Engineer: The target is the formate hydrogenlyase maturation protein HycH from Cryptobacterium curtum.

Target sequence: MADKEYVPGENRMEAIGSTGDHISFYLLTRKMVDNAKSIPEDVQDVLYYTLAIGHHTGVMDFFEERLSIPVESYRKIVDLMEDDQARRKWLGVFKFGEIEVGKEHLSQVLPAARSALSHIDVFNEVGKKSISLTADEIDELSRLVELLLRVRSETNVYLMVRRTQ

Starting minibinder: KRYLLYNPYPGISEVMDLDELREYRDQFRYTLKLLEEHYEENPDSPQAEAVKEFIENYREFLEDFEEMVEEIEAEQ

Predicted starting complex, target first:
Amino acid sequence: MADKEYVPGENRMEAIGSTGDHISFYLLTRKMVDNAKSIPEDVQDVLYYTLAIGHHTGVMDFFEERLSIPVESYRKIVDLMEDDQARRKWLGVFKFGEIEVGKEHLSQVLPAARSALSHIDVFNEVGKKSISLTADEIDELSRLVELLLRVRSETNVYLMVRRTQ
Amino acid sequence: KRYLLYNPYPGISEVMDLDELREYRDQFRYTLKLLEEHYEENPDSPQAEAVKEFIENYREFLEDFEEMVEEIEAEQ
């Protein structure tokens, strides 16, 4: 095939496996404990020269991605949340690159997300000014609510929410 | 990149894939090797006991990290 405008299967592969500008939700799955004691002076050079990416001598939290929402879909979903403080929290991902969502944040963000989810079907079905969410975006909001419920119910679980490409 | 490591002290996070986790594991192993060689080569150092204790704690951390990587590899 010499035509650069169309390559069979190429667009399908991008649609299936492509990663674009997304907001990724990482859920804590494992806490690793590291010694927080000072590095002895005699071996500080060893750590400096072998750990070029930085020296990690503390508690490390390990997270796995559970949800990835395209940035445009994320903005639409957040716009449905009627609470100003909830919207400000979620939009913080664009200001800071990363936000933490733990149990202390739930009173602010969980009711707003649940309310947004509960009202979508009414707006879309009854003919009020529709909120233009796709089926995938409705599913993404539903999954977000499920993650927040996990943060509420599970011990030591929280989210790191981050813009990824 | 399906994984994120966060060190609350000093508050740094990094997104990773499995290959990057393996690179961290290999680097941590190499660091341990050099720490052990330093301890063995310097038995009379005033800091020898502190270095030994640090190595023991570092080894425990590395065992945890390697267990995590093995669990992820088994899930593939």

Analyst: All structures and binding effects here are computed, and none has been checked by experiment.

Engineer: What does L5→N do in the binder's first strand?

Analyst: It is computed to be unfavorable. Asparagine still touches target F62, as leucine does, but binder K1 and V15 lose target Y26, and binder S13 loses its hydrogen bond to target R162. A polar amide is probably a poorer partner for the F62 ring. The starting design remains the reference.

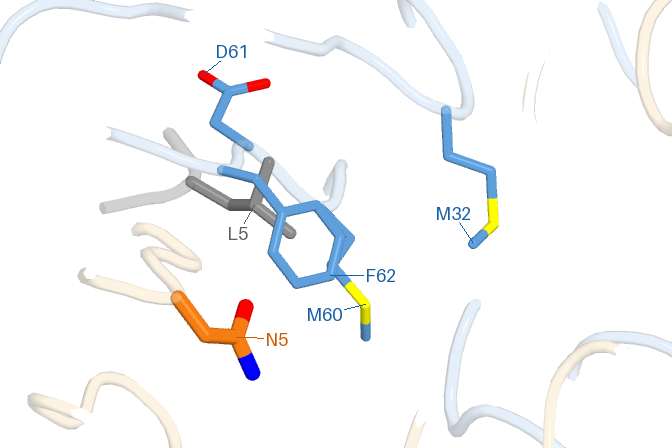
L5→N near target M60 and F62, with the old side chain gray, the new one orange and target residues blue. In every panel, a dashed line is a polar contact in that particular model; the discussion ignores those that don't recur across predictions.

Engineer: And E67→G, in the second helix?

Analyst: That comes out neutral, so the reference stays. Neither glutamate nor glycine holds a steady contact with the target in this comparison, which may be why removing the side chain matters little.

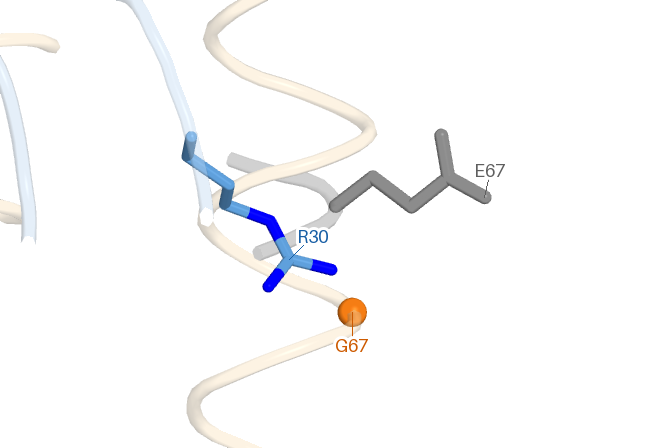
E67→G, shown with target R30.

Engineer: How about F61→Q in the same helix?

Analyst: The prediction is essentially unchanged, and F61 is retained. Phenylalanine rests against target D34 and M60, whereas glutamine meets target M32 and hydrogen-bonds to the backbone of V33. The new interactions may offset the lost aromatic packing.

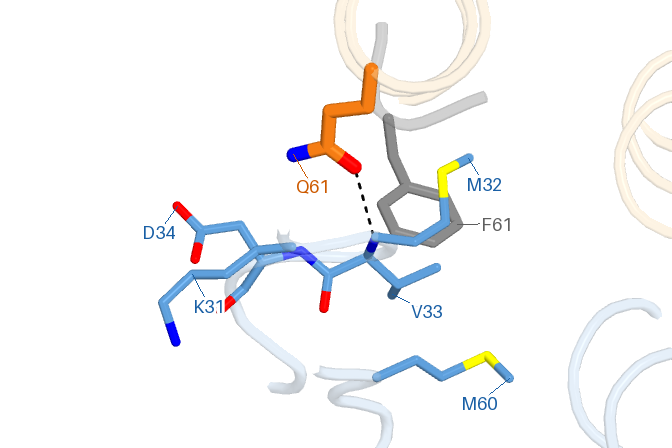
F61→Q beside target M32, V33, D34 and M60.

Engineer: What happens with S13→K, in the second strand?

Analyst: This variant is computed to be unfavorable and is set aside. Serine hydrogen-bonds to target E98 and R162. Lysine forms a salt bridge with E98 but gives up R162, and binder V15 loses target Y26 and R162. A long, positive side chain may sit poorly so close to an arginine, even with an acid to pair with.

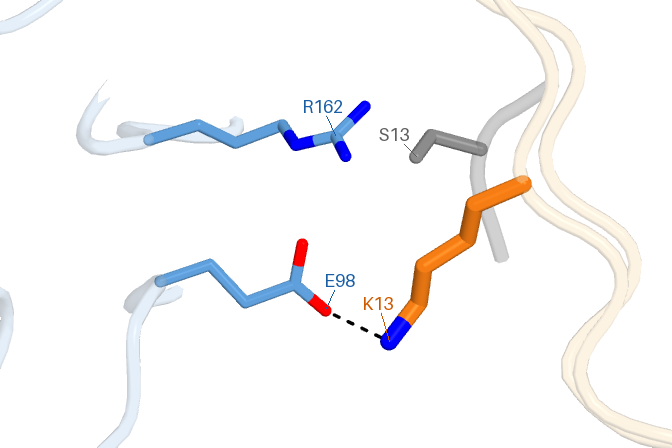
S13→K with target E98 and R162, the old binder overlaid on the new pose.

Engineer: What about M68→L, in the second helix?

Analyst: It is computed to be favorable and becomes the reference. Leucine touches the same target residues as methionine, R30, M32 and F62, while elsewhere binder N57 gains target A36. The local contacts don't explain the gain, though the less flexible leucine may fill this site at a lower cost in conformational freedom.

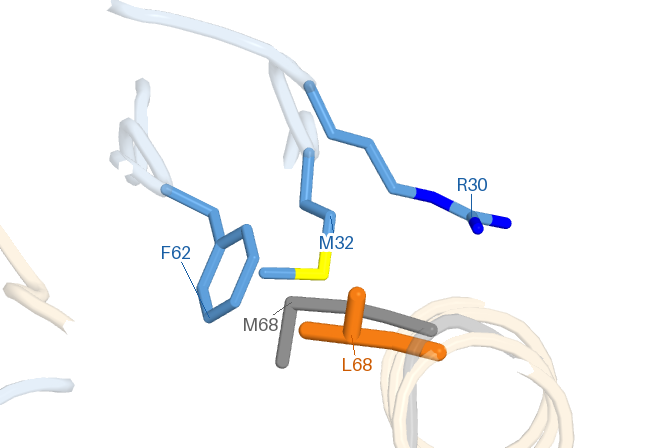
M68→L against target R30, M32 and F62.

Engineer: With L68 in place, what does Y6→F do in the first strand?

Analyst: The mutation is computed to be strongly unfavorable, so tyrosine stays. Phenylalanine preserves the backbone hydrogen bond to target D61 and the contact with M160, but loses tyrosine's packing against target D61 and F63. Binder V15 also leaves target Y26. Only a hydroxyl is removed, which suggests that it helps seat the ring.

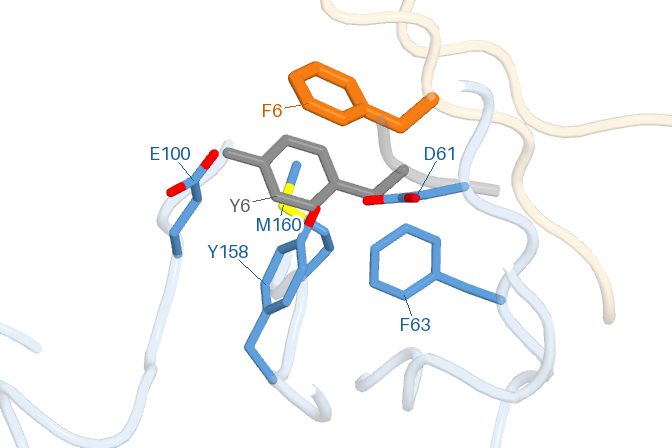
Binder Y6→F among target D61, F63, Y158 and M160.

Engineer: And D64→P, in the second helix?

Analyst: That is computed to be highly unfavorable and is dropped. In the reference, aspartate forms a salt bridge with target R30 and lies against M32. Proline only grazes R30, and binder E67 also loses the salt bridge it now makes with that arginine. Proline lacks both the charge and a backbone amide hydrogen, so it probably disturbs the helix as well.

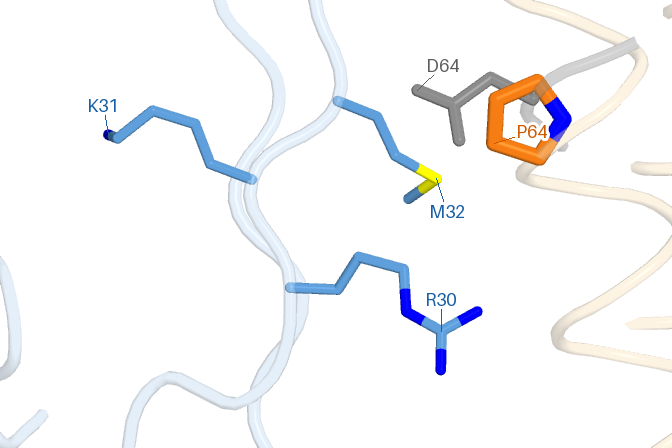
D64→P near target R30 and M32.

Engineer: How does R2→K fare, in the loop before the first strand?

Analyst: It makes no appreciable computed difference, and R2 stays. Both residues pair with target E65 through a backbone hydrogen bond, an interaction that should depend little on which basic side chain is attached.

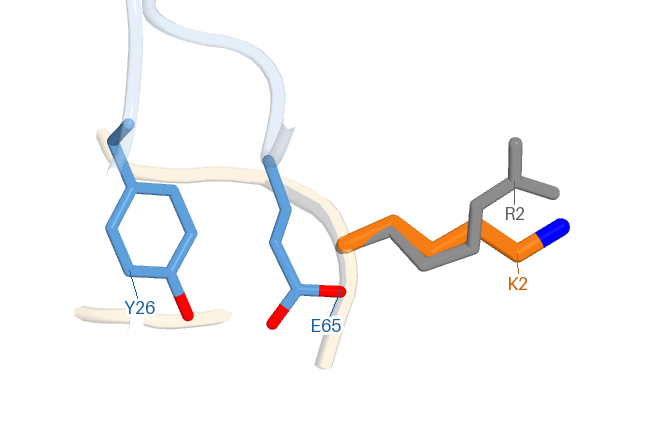
R2→K with target Y26 and E65.

Engineer: What does L21→E do in the first helix?

Analyst: It is computed to be very unfavorable, leaving the reference as it is. Leucine leans on target F62. With glutamate, the binder cannot be placed reliably, so there are no new contacts to interpret. The cost of burying a charge against an aromatic ring is a plausible cause.

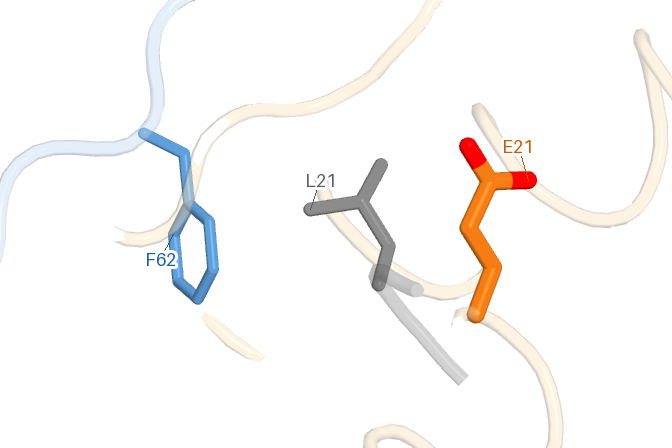
L21→E, shown with target F62.

Engineer: Back in the first strand, what about L5→E?

Analyst: This variant is computed to be strongly unfavorable and is discarded. The reference leucine nestles against target M60 and F62, while glutamate only brushes target D61 and F62. The binder shifts, and its Y3 loses F62. Taken with the asparagine result, this suggests that position 5 needs a nonpolar side chain.

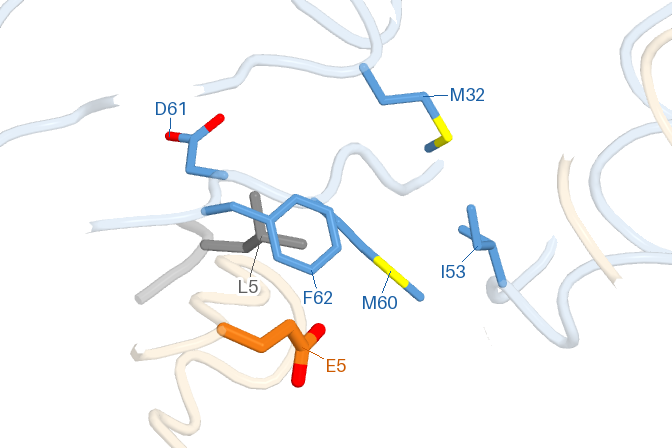
L5→E near target M60, D61 and F62.

Engineer: And its neighbor, L4→F?

Analyst: The change is computed to be unfavorable, so L4 remains. Phenylalanine keeps leucine's contacts with target Y26, F63 and M160, preserves the backbone bond to F63, and also reaches target R162. Binder V15, however, loses Y26 and R162. The larger ring may gain its contact by crowding out that valine.

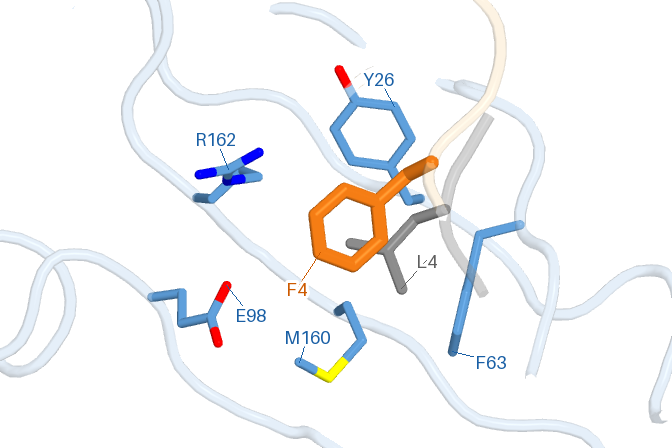
L4→F among target Y26, F63, M160 and R162.

Engineer: What comes of F65→V, in the second helix?

Analyst: It is computed to be highly unfavorable and is not kept. Phenylalanine reaches target M32, but valine makes no lasting contact. The binder changes position, with its Y58 now meeting M32 and its Y3 losing target F62. Valine is probably too short to span the gap, and its beta branching is less suited to a helix.

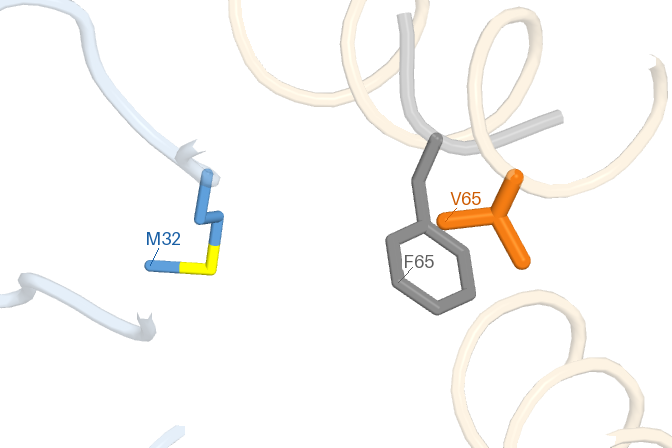
F65→V with target M32.

Engineer: How about L68→F, further along that helix?

Analyst: Phenylalanine is computed to be strongly unfavorable here, so leucine stays. Both touch target R30, M32 and F62, and the contacts alone don't account for the difference. Since leucine also does better than methionine, the site may prefer a compact, branched side chain to either a flexible chain or a bulky ring.

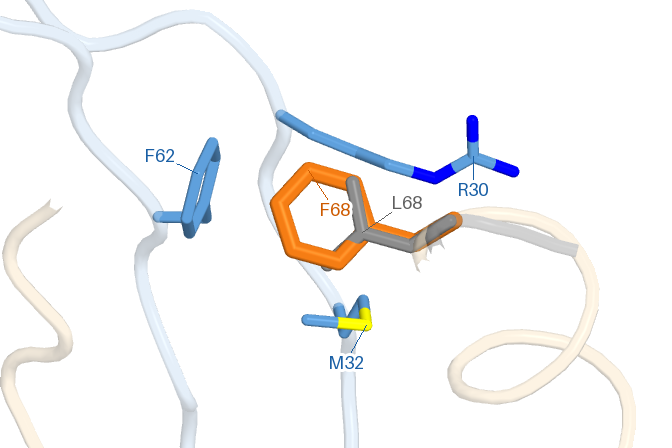
L68→F against target R30, M32 and F62.

Engineer: What does L4→R do in the first strand?

Analyst: That is computed to be very unfavorable, and the reference is unchanged. Leucine sits among target Y26, F63 and M160, whereas the arginine variant has no trustworthy modeled arrangement. Arginine would bring a charge into a largely nonpolar site near target R162. Like phenylalanine, it may also be too large.

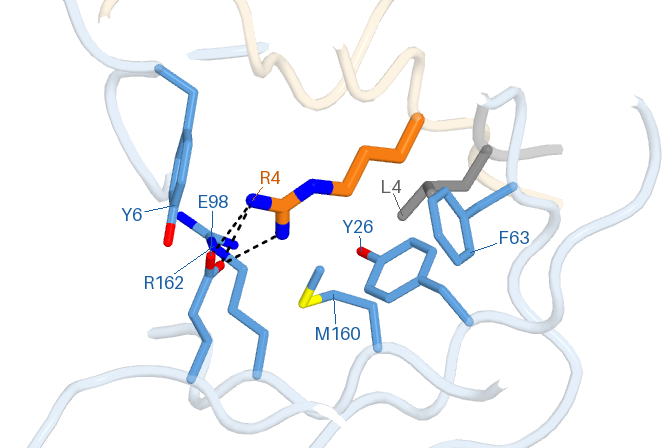
L4→R with target Y26, F63, M160 and R162.

Engineer: And P8→Q, in the loop after the first strand?

Analyst: This mutation is computed to be favorable and joins L68 in the reference. Glutamine keeps proline's contact with target V59 and adds a hydrogen bond between their backbones, while binder F65 gains target M60. Replacing proline frees a backbone amide hydrogen, which probably extends the strand pairing. The benefit may therefore not be specific to glutamine.

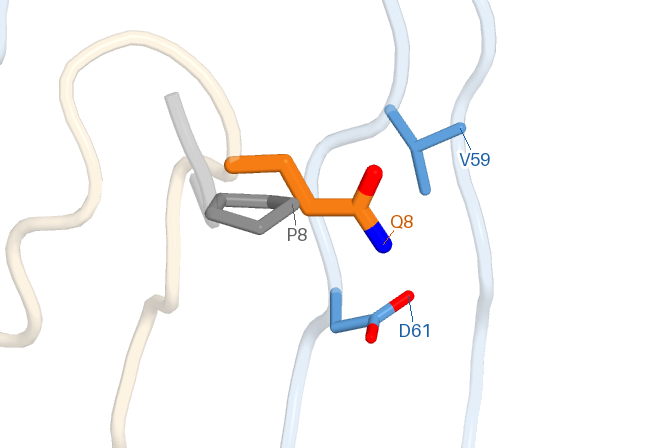
P8→Q beside target V59 and D61.

Engineer: Which design is best overall?

Analyst: The one carrying M68→L and P8→Q. It is computed to be far more favorable than the start, and its interface is predicted with confidence.

Final sequence: KRYLLYNQYPGISEVMDLDELREYRDQFRYTLKLLEEHYEENPDSPQAEAVKEFIENYREFLEDFEELVEEIEAEQ

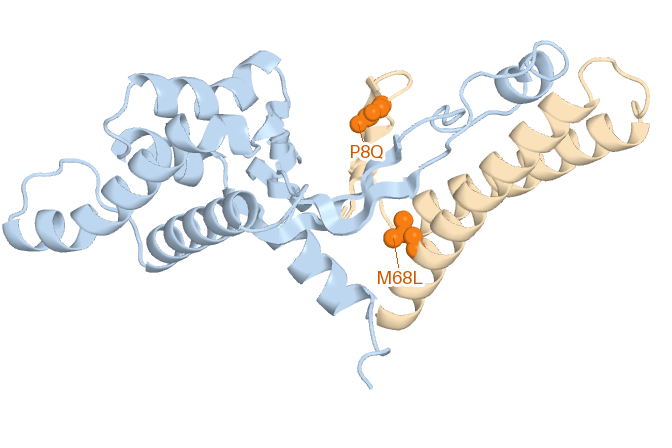
The final complex, with the target pale blue, the binder pale orange and the side chains from M68→L and P8→Q as orange spheres.

Engineer: What does this target want from a binder?

Analyst: The predictions favor backbone pairing of binder positions 2, 4, 6 and 8 with target E65, F63, D61 and V59, with an amide hydrogen available at 8. They prefer leucine at binder position 4, tyrosine at 6, and a small hydrogen-bonding serine at 13, facing target E98 and R162.

The target's nonpolar patch of M32, M60 and F62 is best matched by binder leucines at 5, 21 and 68 and phenylalanine at 65, with aspartate at 64 pairing with target R30. The binder's helices also cover the target from N35 to I53, though no mutation probes those contacts directly.

Binder positions 2, 61 and 67 tolerate the mutations tried, although E67 meets target R30 in the final model and may matter more there. The predictions argue against polar or charged residues at 4, 5 and 21, extra bulk at 4 and 68, losing the hydroxyl at 6, lysine at 13, proline at 64 and a short side chain at 65.